Changing an antibody Fv against a streptococcal 6-phosphogluconolactonase

The target was 6-phosphogluconolactonase from Streptococcus: MSQLLTFDISKRTFSSITLEHSSPSAIYPLKDKNLLFIEHTDYQFSPISFTIYNAETGEQVFHSLKELNPRPHYLEHVHQMDNRRLMIIFSDTLIIYDLQTKKITNKTSLSEDYVSGIWVNP

The starting Fv, with each chain numbered sequentially: VH: QVQLQQSGGGLVQPGGSMKIFCAASGFTFSDYFMDWVRQSPEKGLEWVAEIRNEEFDYETYYAESVKGRFTITRDDSKSRMSLQMNSLRAEDTGIYYCSGGLGQKIYWGQGTTVTVSS VL: DIQLTQTPLSLPVSLGDQASISCRSSQSLLRGNGNNYLHWYLQKPGQSPKLLIYKASNRYSGVPDRFSGSGSGTDFTLKISSVEAEDLGVYFCSQTYSDRTFGGGTKLEIK

Computed backbone of the complex, before any changes:
């Protein structure tokens, strides 16, 4: 069982939240300040799953990456596109995640030319 | 107390076969991914194979140098992982370590020596 | 296949010295998430390797703060601010940017 340590800047207090799934490795804030993307990894620090945590509601939504083929070795990028969609790149695989339905809606393999760099237009 | 206890190993002729074992205690073995890493003077440390847990369908992965010759397996009811090594070559000689974990929890066995020599 | 080259191969020190060990990768280990997938291990005589530093600069649980990792991209450094007897052994870098590989090792030994 893993803990997420949180700090409330205005109250200057710490608290902890028990994560339902083990092996959190990295935390990525999203455009929505109430949302955190939590990467879960194996012991080689390759992603195996992720959790979307809503700090306002306390909701944790878990997603396994076991269906990705080939398996990812790294999380390349996570970006909240709008109020509803996340773009997430695991190694050479781009996925679109729907925050409302809590499902992956698209999966795309990236080409060799595309992998030379990632540019996200604001 | 967490422990990965290894057994098996020894001398084998080229072309031969050998099976080595890793037994876990002090943690919930079935939750963890496991792998084998070997060490030789010539190549240093070299990852060999990985086996995932039941949630990940016990998927296996192999280094290219051992694909088709080595088979990693696990028995969660016995808290044990095994490596079957067939068609052994001199370059497979080394100390074989089991290791395993999930996230930042990482454990290693003590190592067992496999020597492939005429 | 990502090759890791460590220097020096042997680093003789006196106890209390600062030690610095270099690892160079054949390609960048930095991802768009800001992480470098380069890790450091110590193998003491007769023991298995033990993780010291993960993702270039993060100390593993129980590792003393005299150990620090730095670097990004292709060049990485492990520093020991004041070498103690228990720090002697062989240091390896390892990458998990792709299928795991290891550096050749650096032996830290007494002058």
């Amino acid at each position: 069982m893993s803990q997420l340590l949180t700090f409330d800047i205005s109250k200057r207090t710490f608290s902890s939240i028990t994560l339902e799934h083990s092996s959190p490795s990295a935390i990525y804030p999203l455009k929505d300040k109430n949302l955190l993307f939590i990467e879960h990894t194996d012991y080689q620090f390759s992603p195996i799953s992720f959790t979307i945590y809503n700090a306002e509601t306390g909701e944790q939504v878990f997603h396994s990456l076991k269906e990705l083929n080939p398996r990812p070795h790294y999380l390349e990028h996570v970006h909240q596109m709008d109020n509803r969609r996340l773009m997430i790149i695991f190694s050479d695989t781009l996925i679109i995640y729907d925050l409302q339905t809590k499902k992956i809606t698209n999966k795309t393999s990236l080409s060799e030319d595309y992998v030379s760099g990632i540019w996200v237009n604001p | 107390q967490v422990q990965l206890q290894q057994s098996g190993g020894g001398l084998v002729q080229p072309g031969g076969s050998m099976k080595i074992f890793c037994a876990a205690s002090g943690f919930t073995f079935s939750d963890y991914f496991m792998d084998w890493v070997r060490q030789s003077p010539e190549k240093g440390l070299e990852w060999v194979a990985e086996i995932r847990n039941e949630e990940f369908d016990y998927e296996t992965y192999y280094a290219e140098s051992v694909k088709g010759r080595f088979t990693i397996t696990r028995d969660d009811s016995k808290s044990r992982m095994s490596l079957q090594m067939n068609s052994l070559r001199a370059e497979d000689t080394g100390i074989y370590y089991c290791s395993g974990g999930l996230g930042q929890k990482i454990y290693w066995g003590q190592g067992t020596t496999v020597t492939v020599s005429s | 296949d990502i090759q890791l080259t460590q220097t020096p191969l042997s680093l003789p020190v006196s106890l209390g010295d600062q030690a610095s060990i270099s690892c160079r990768s054949s390609q960048s280990l930095l991802r768009g998430n800001g992480n470098n997938y380069l890790h450091w291990y110590l193998q003491k005589p007769g023991q298995s390797p033990k993780l010291l530093i993960y993702k270039a600069s993060n100390r593993y649980s129980g590792v003393p703060d005299r150990f620090s990792g730095s670097g990004s991209g292709t060049d990485f450094t492990l520093k020991i601010s004041s070498v103690e007897a228990e720090d002697l052994g062989v240091y390896f870098c390892s990458q998990t940017y792709s299928d795991r590989t290891f550096g050749g090792g650096t032996k830290l030994e007494i002058k």

All structures and binding effects here were computed by a prediction model, not measured.

Trial 1 made heavy D57E + heavy G101L. Heavy D57 had grazed target K66, and heavy G101 had grazed target Y43. The variant ranked far below the starting design, which remained the parent. The model could not place it reliably, so any explanation is a guess, but leucine may have crowded the CDR-H3 loop.

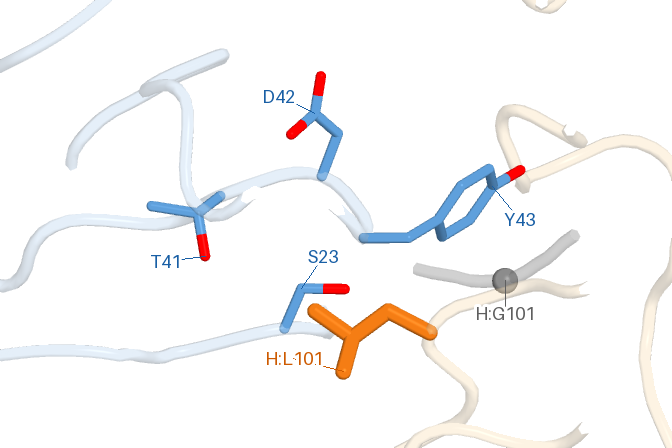
Heavy G101L near target T41, D42 and Y43, with the old side chain gray, the new one orange and target residues blue. Dashes in these pictures mark polar contacts in a single prediction; some don't hold up in repeat predictions, and the text doesn't count them.

Trial 2 combined heavy F56G + heavy G101D, replacing a ring that lay against target I48 and K66 and the glycine beside target Y43. Predicted affinity fell sharply, and no dependable pose emerged. Losing the ring's hydrophobic surface or putting a charge in a tight spot could each have been responsible.

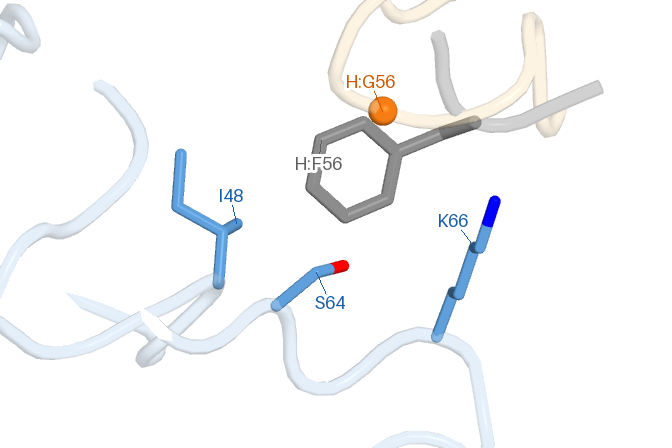
Heavy F56G with target I48, S64 and K66.

In trial 3, heavy G101Y + light D99Y put tyrosines where the parent had only brushed target Y43 and H73, respectively. It scored far below the parent, with its placement uncertain. Light contact need not mean there is room for a ring.

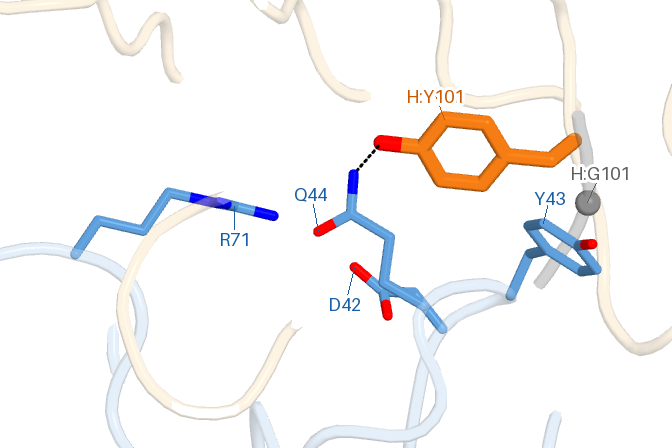
Heavy G101Y with target D42, Y43 and Q44.

Trial 4 tried heavy G101I + heavy G103E. Besides the glycine next to target Y43, this replaced one that made a main-chain hydrogen bond with target T41. The changes were predicted to destabilize the complex greatly, and the pose was unreliable. Glycine permits backbone angles that other residues disfavor, so CDR-H3 may have lost its shape.

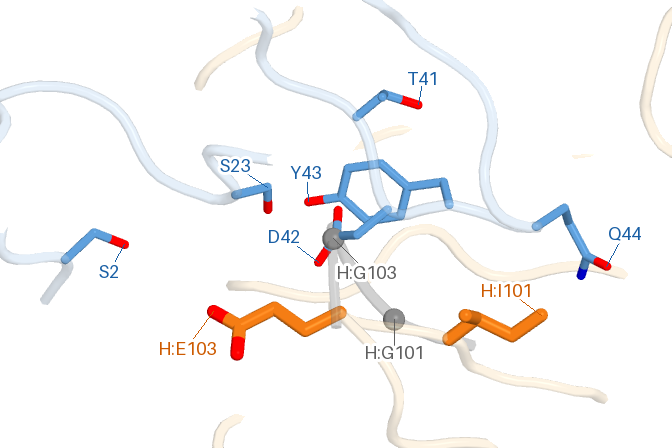
Heavy G103E and heavy G101I with target S23, T41, D42 and Y43.

Trial 5 was heavy F56Q + light D99T, at the ring against target I48 and K66 and the aspartate near target H73. It ranked lower than the parent and had no convincing pose. Glutamine was plausibly a poor substitute for an aromatic face against isoleucine, though the light change may also have mattered.

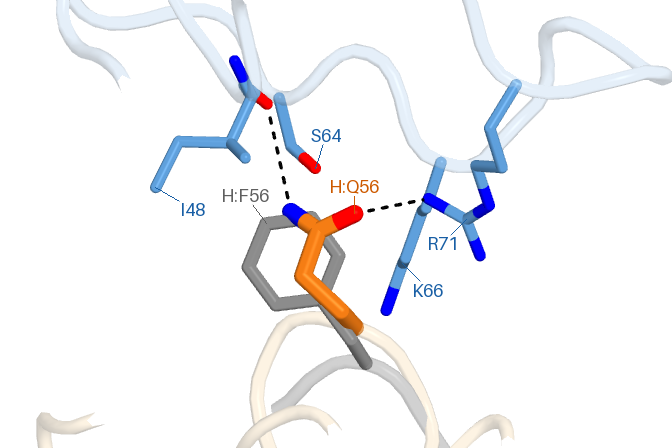
Heavy F56Q with target I48, S64 and K66.

Trial 6 introduced light H39R + light K55E. The histidine had rested against target F45, and the lysine had hydrogen-bonded to target S25. The modelled interaction got much weaker, leaving no trustworthy contacts to inspect. A long, charged arginine may have fitted badly beside the phenylalanine, but the charge reversal at light 55 was also a suspect.

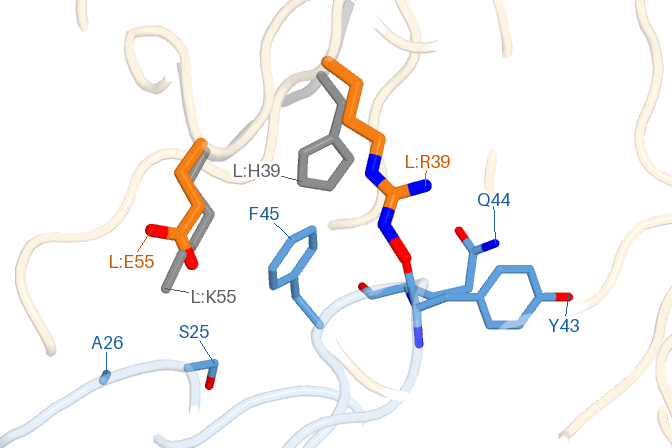
Light H39R and light K55E with target S25, Q44 and F45.

Trial 7 paired heavy Y32F + light T96M. Heavy Y32 had no consistent target contact, while light T96 sat against target Q44 and hydrogen-bonded to its backbone. Predicted affinity rose, and this became the parent. Methionine gave up the hydrogen bond but stayed against target Q44. Light L51 gained contact with target F45 as light Y37 lost it, and light K55 lost its bond to target S25. The longer nonpolar side chain may have filled the space better, although the heavy change could have helped indirectly.

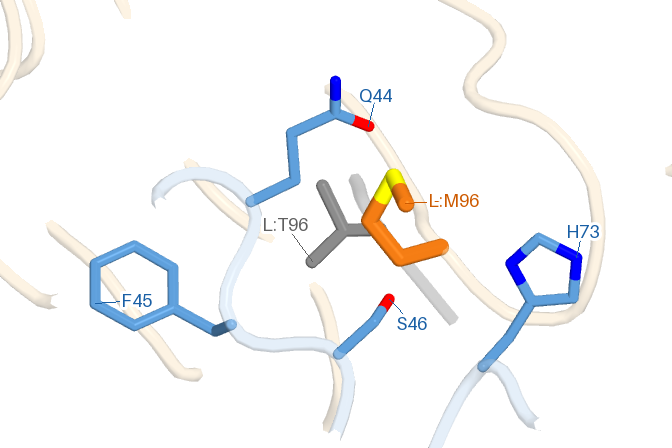
Light T96M with target Q44, F45 and S46.

Trial 8 made light G32L + light M96T, restoring threonine beside target Q44 and replacing a glycine whose backbone bonded to target E76. This scored below the parent. Threonine recovered its hydrogen bond, and leucine reached target E76, S116, G117 and I118, but the bond between the main chains of light 32 and target E76 disappeared, as did light Y97's contact with target Y74. Losing methionine may have outweighed the added packing, though neither change was tested alone.

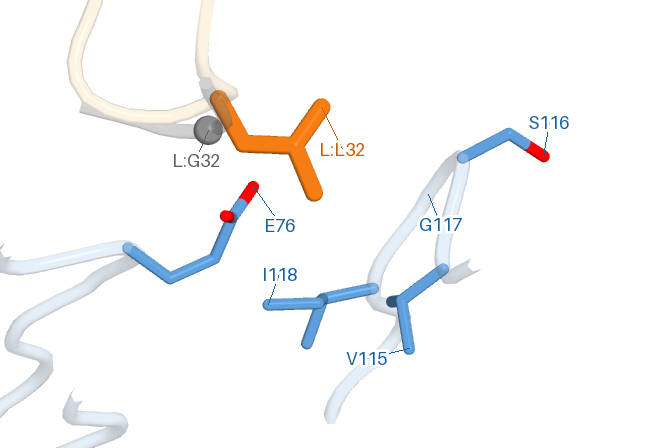
Light G32L with target E76, S116, G117 and I118.

Trial 9 tested heavy D57Q + heavy G100F. In this parent, heavy D57 formed a salt bridge with target K66, and heavy G100 skimmed target Y43. The variant ranked far lower and could not be positioned with confidence. Removing the charge pair and adding bulk to CDR-H3 were both plausible causes.

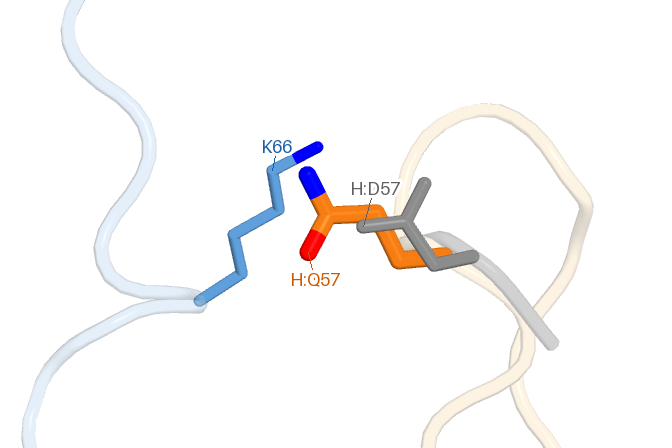
Heavy D57Q, laid onto the parent's pose, with target K66.

For trial 10, heavy E50Q + light R100N removed two charges. The glutamate had formed a salt bridge with target R71 while sitting near the like-charged target D42, and the arginine had leaned on target Q44. Predicted affinity was about unchanged, and the parent stayed. Heavy Q50 hydrogen-bonded to target R71, while light N100 made no lasting contact. Relief from repulsion may have offset the lost attraction.

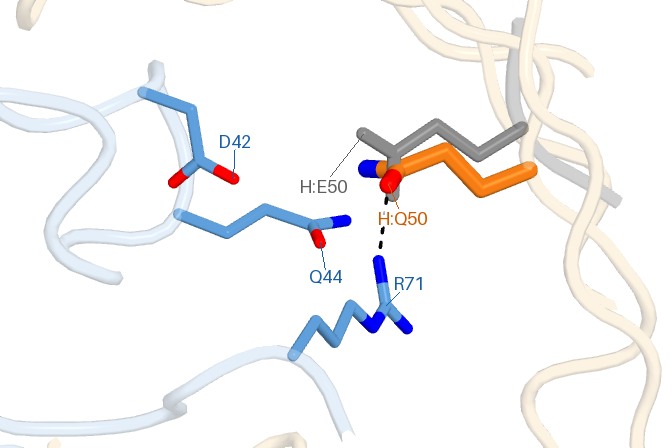
Heavy E50Q with target D42, Q44 and R71.

Trial 11 used heavy G101A + light S98I, changing the glycine by target Y43 and a serine with a backbone hydrogen bond to target H73. The modelled interaction weakened greatly, and the pose was uncertain. Every replacement at heavy 101, now including alanine, had accompanied a large drop. That suggested a need for glycine, although each came with a second change.

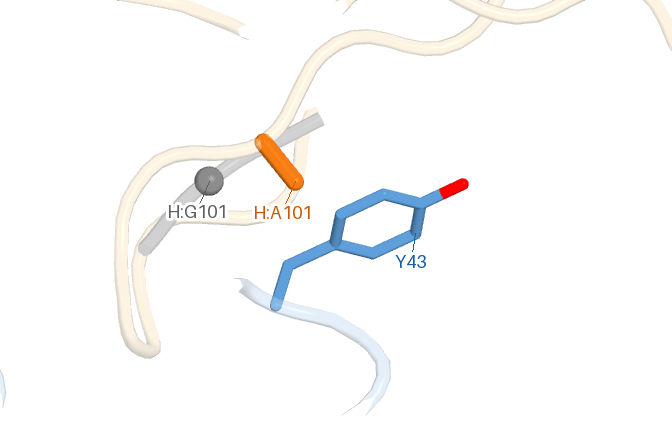
Heavy G101A with target Y43.

Trial 12 made light Y97V + light S98K. The tyrosine had lain against target Y74, next to the serine bonded to target H73. The pair was predicted to stabilize the complex and was carried forward. Valine kept the contact with target Y74, lysine only grazed target H73, and light R31 regained a hydrogen bond to target Y74. However, heavy G103 lost its main-chain bond to target T41, and some heavy-chain packing went too. The contacts did not clearly explain the gain.

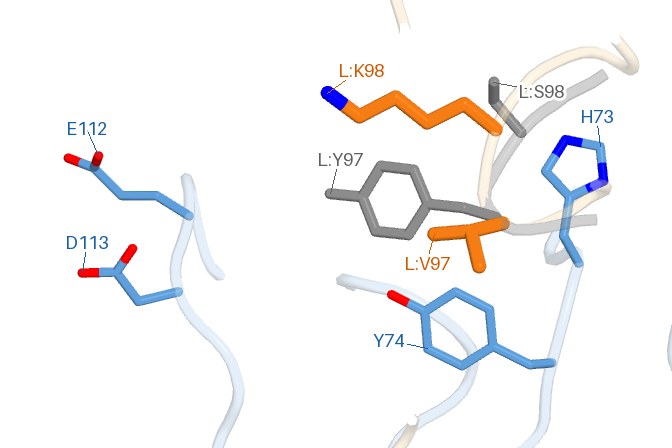
Light Y97V and light S98K with target H73, Y74, E112 and D113.

In trial 13, heavy G100E + light V97I altered the glycine near target Y43 and the valine against target Y74. It scored far below the parent, without a reliable pose. Since both tyrosine and valine had fitted at light 97, the heavy change seemed the likelier cause, echoing trial 9.

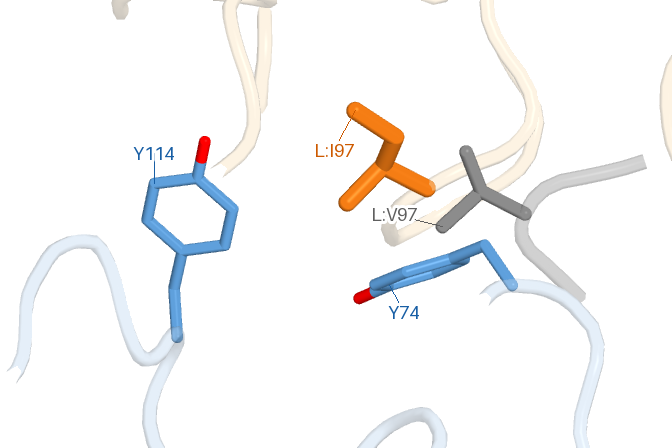
Light V97I with target Y74 and Y114.

Trial 14 combined heavy F33I + light K98N. The phenylalanine had spanned target D42, Y43 and I48, while the lysine made only glancing contact with target H73. The variant ranked about level with the parent and was not kept. Isoleucine retained only target Y43, and asparagine stayed marginal. New contacts from heavy E50 and R52 to target R71, and from heavy E59 to target N69, may have compensated.

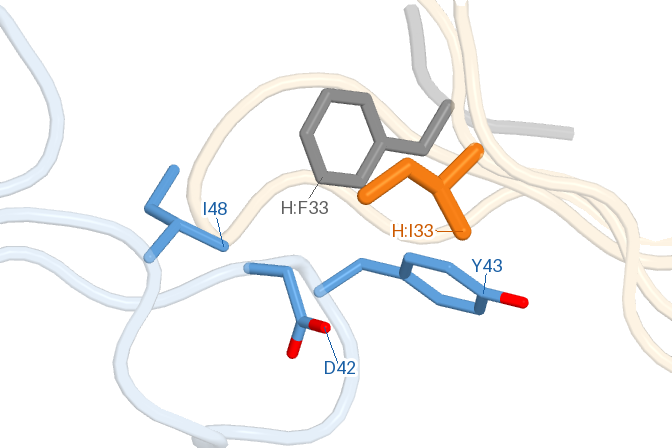
Heavy F33I with target D42, Y43 and I48.

Trial 15 tried heavy R52L + heavy Q104I. The arginine had sat near the like-charged target R71, and the glutamine had brushed target F45. Predicted affinity fell. Leucine reached target I48 and isoleucine made no stable contact, while heavy E55 and F56 both lost hold of target K66. Removing an apparent repulsion was not enough, perhaps because the arginine also helped position CDR-H2.

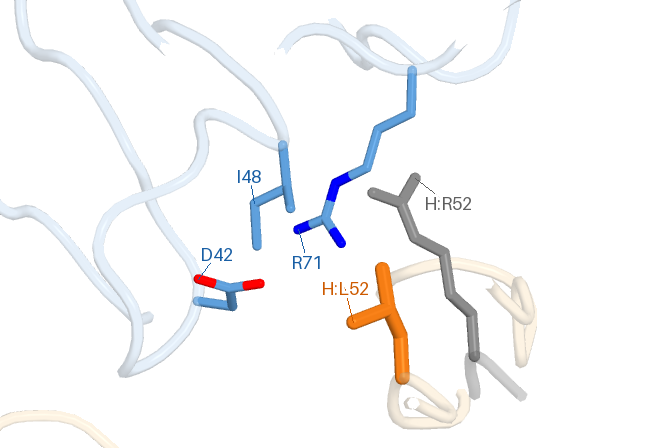
Heavy R52L with target D42, I48 and R71.

Trial 16 made heavy F56Y + light G32L, at the ring against target I48 and K66 and the glycine whose backbone bonded to target E76. The modelled interaction got stronger, and both changes were kept. Tyrosine lay against target I48, S49 and F62 and hydrogen-bonded to target S49. Leucine kept the backbone bond and nestled against target E76 and V115 through I118. Both plausibly helped by covering more surface, but since the same leucine appeared in the lower-ranked trial 8, it could not be credited alone.

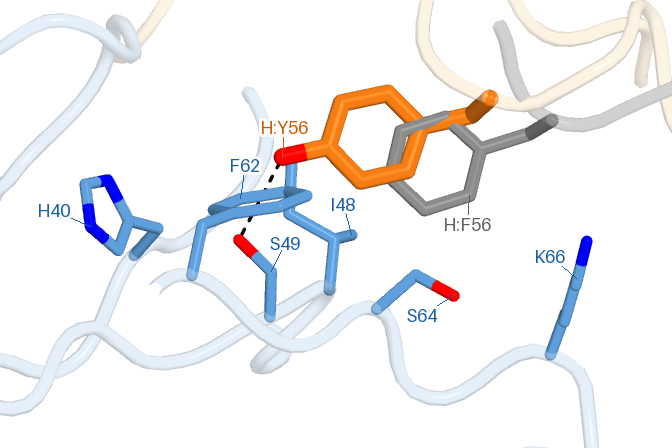
Heavy F56Y with target I48, S49, F62 and K66.

That variant was the overall best, ranking far above the start with a confidently modelled interface. It carried heavy Y32F + F56Y and light G32L + T96M + Y97V + S98K: VH: QVQLQQSGGGLVQPGGSMKIFCAASGFTFSDFFMDWVRQSPEKGLEWVAEIRNEEYDYETYYAESVKGRFTITRDDSKSRMSLQMNSLRAEDTGIYYCSGGLGQKIYWGQGTTVTVSS VL: DIQLTQTPLSLPVSLGDQASISCRSSQSLLRLNGNNYLHWYLQKPGQSPKLLIYKASNRYSGVPDRFSGSGSGTDFTLKISSVEAEDLGVYFCSQMVKDRTFGGGTKLEIK

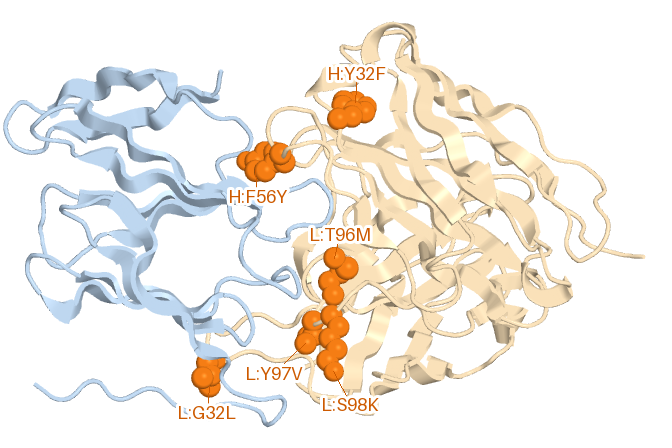
The final complex, with the target pale blue, the binder pale orange and side chains that differ from the start as orange spheres.

Against this target, the predictions favored a binder that enclosed the target's Y43, Q44 and F45 loop. Heavy F33, D35 and I106 surrounded target Y43, light M96 offered a long nonpolar side chain to target Q44, and light L51 and Y54 covered target F45. On one flank, the model preferred an aromatic at heavy 56 against target I48, with tyrosine adding a hydrogen bond to target S49. On the other, light R31 and Y37 held target Y74, light N33 bonded to target L75 and E76, and a leucine at light 32 could cover target V115 through I118.

Acidic residues at heavy 57, heavy 50 and light 99 met target K66 and R71, although neutral glutamine appeared tolerable at heavy 50, as did isoleucine at heavy 33. The predictions argued most consistently against replacing the glycines at heavy 100 and 101. With less evidence, and always from paired changes, they also disfavored removing the ring at heavy 56, replacing heavy R52 with leucine, and combining arginine at light 39 with glutamate at light 55.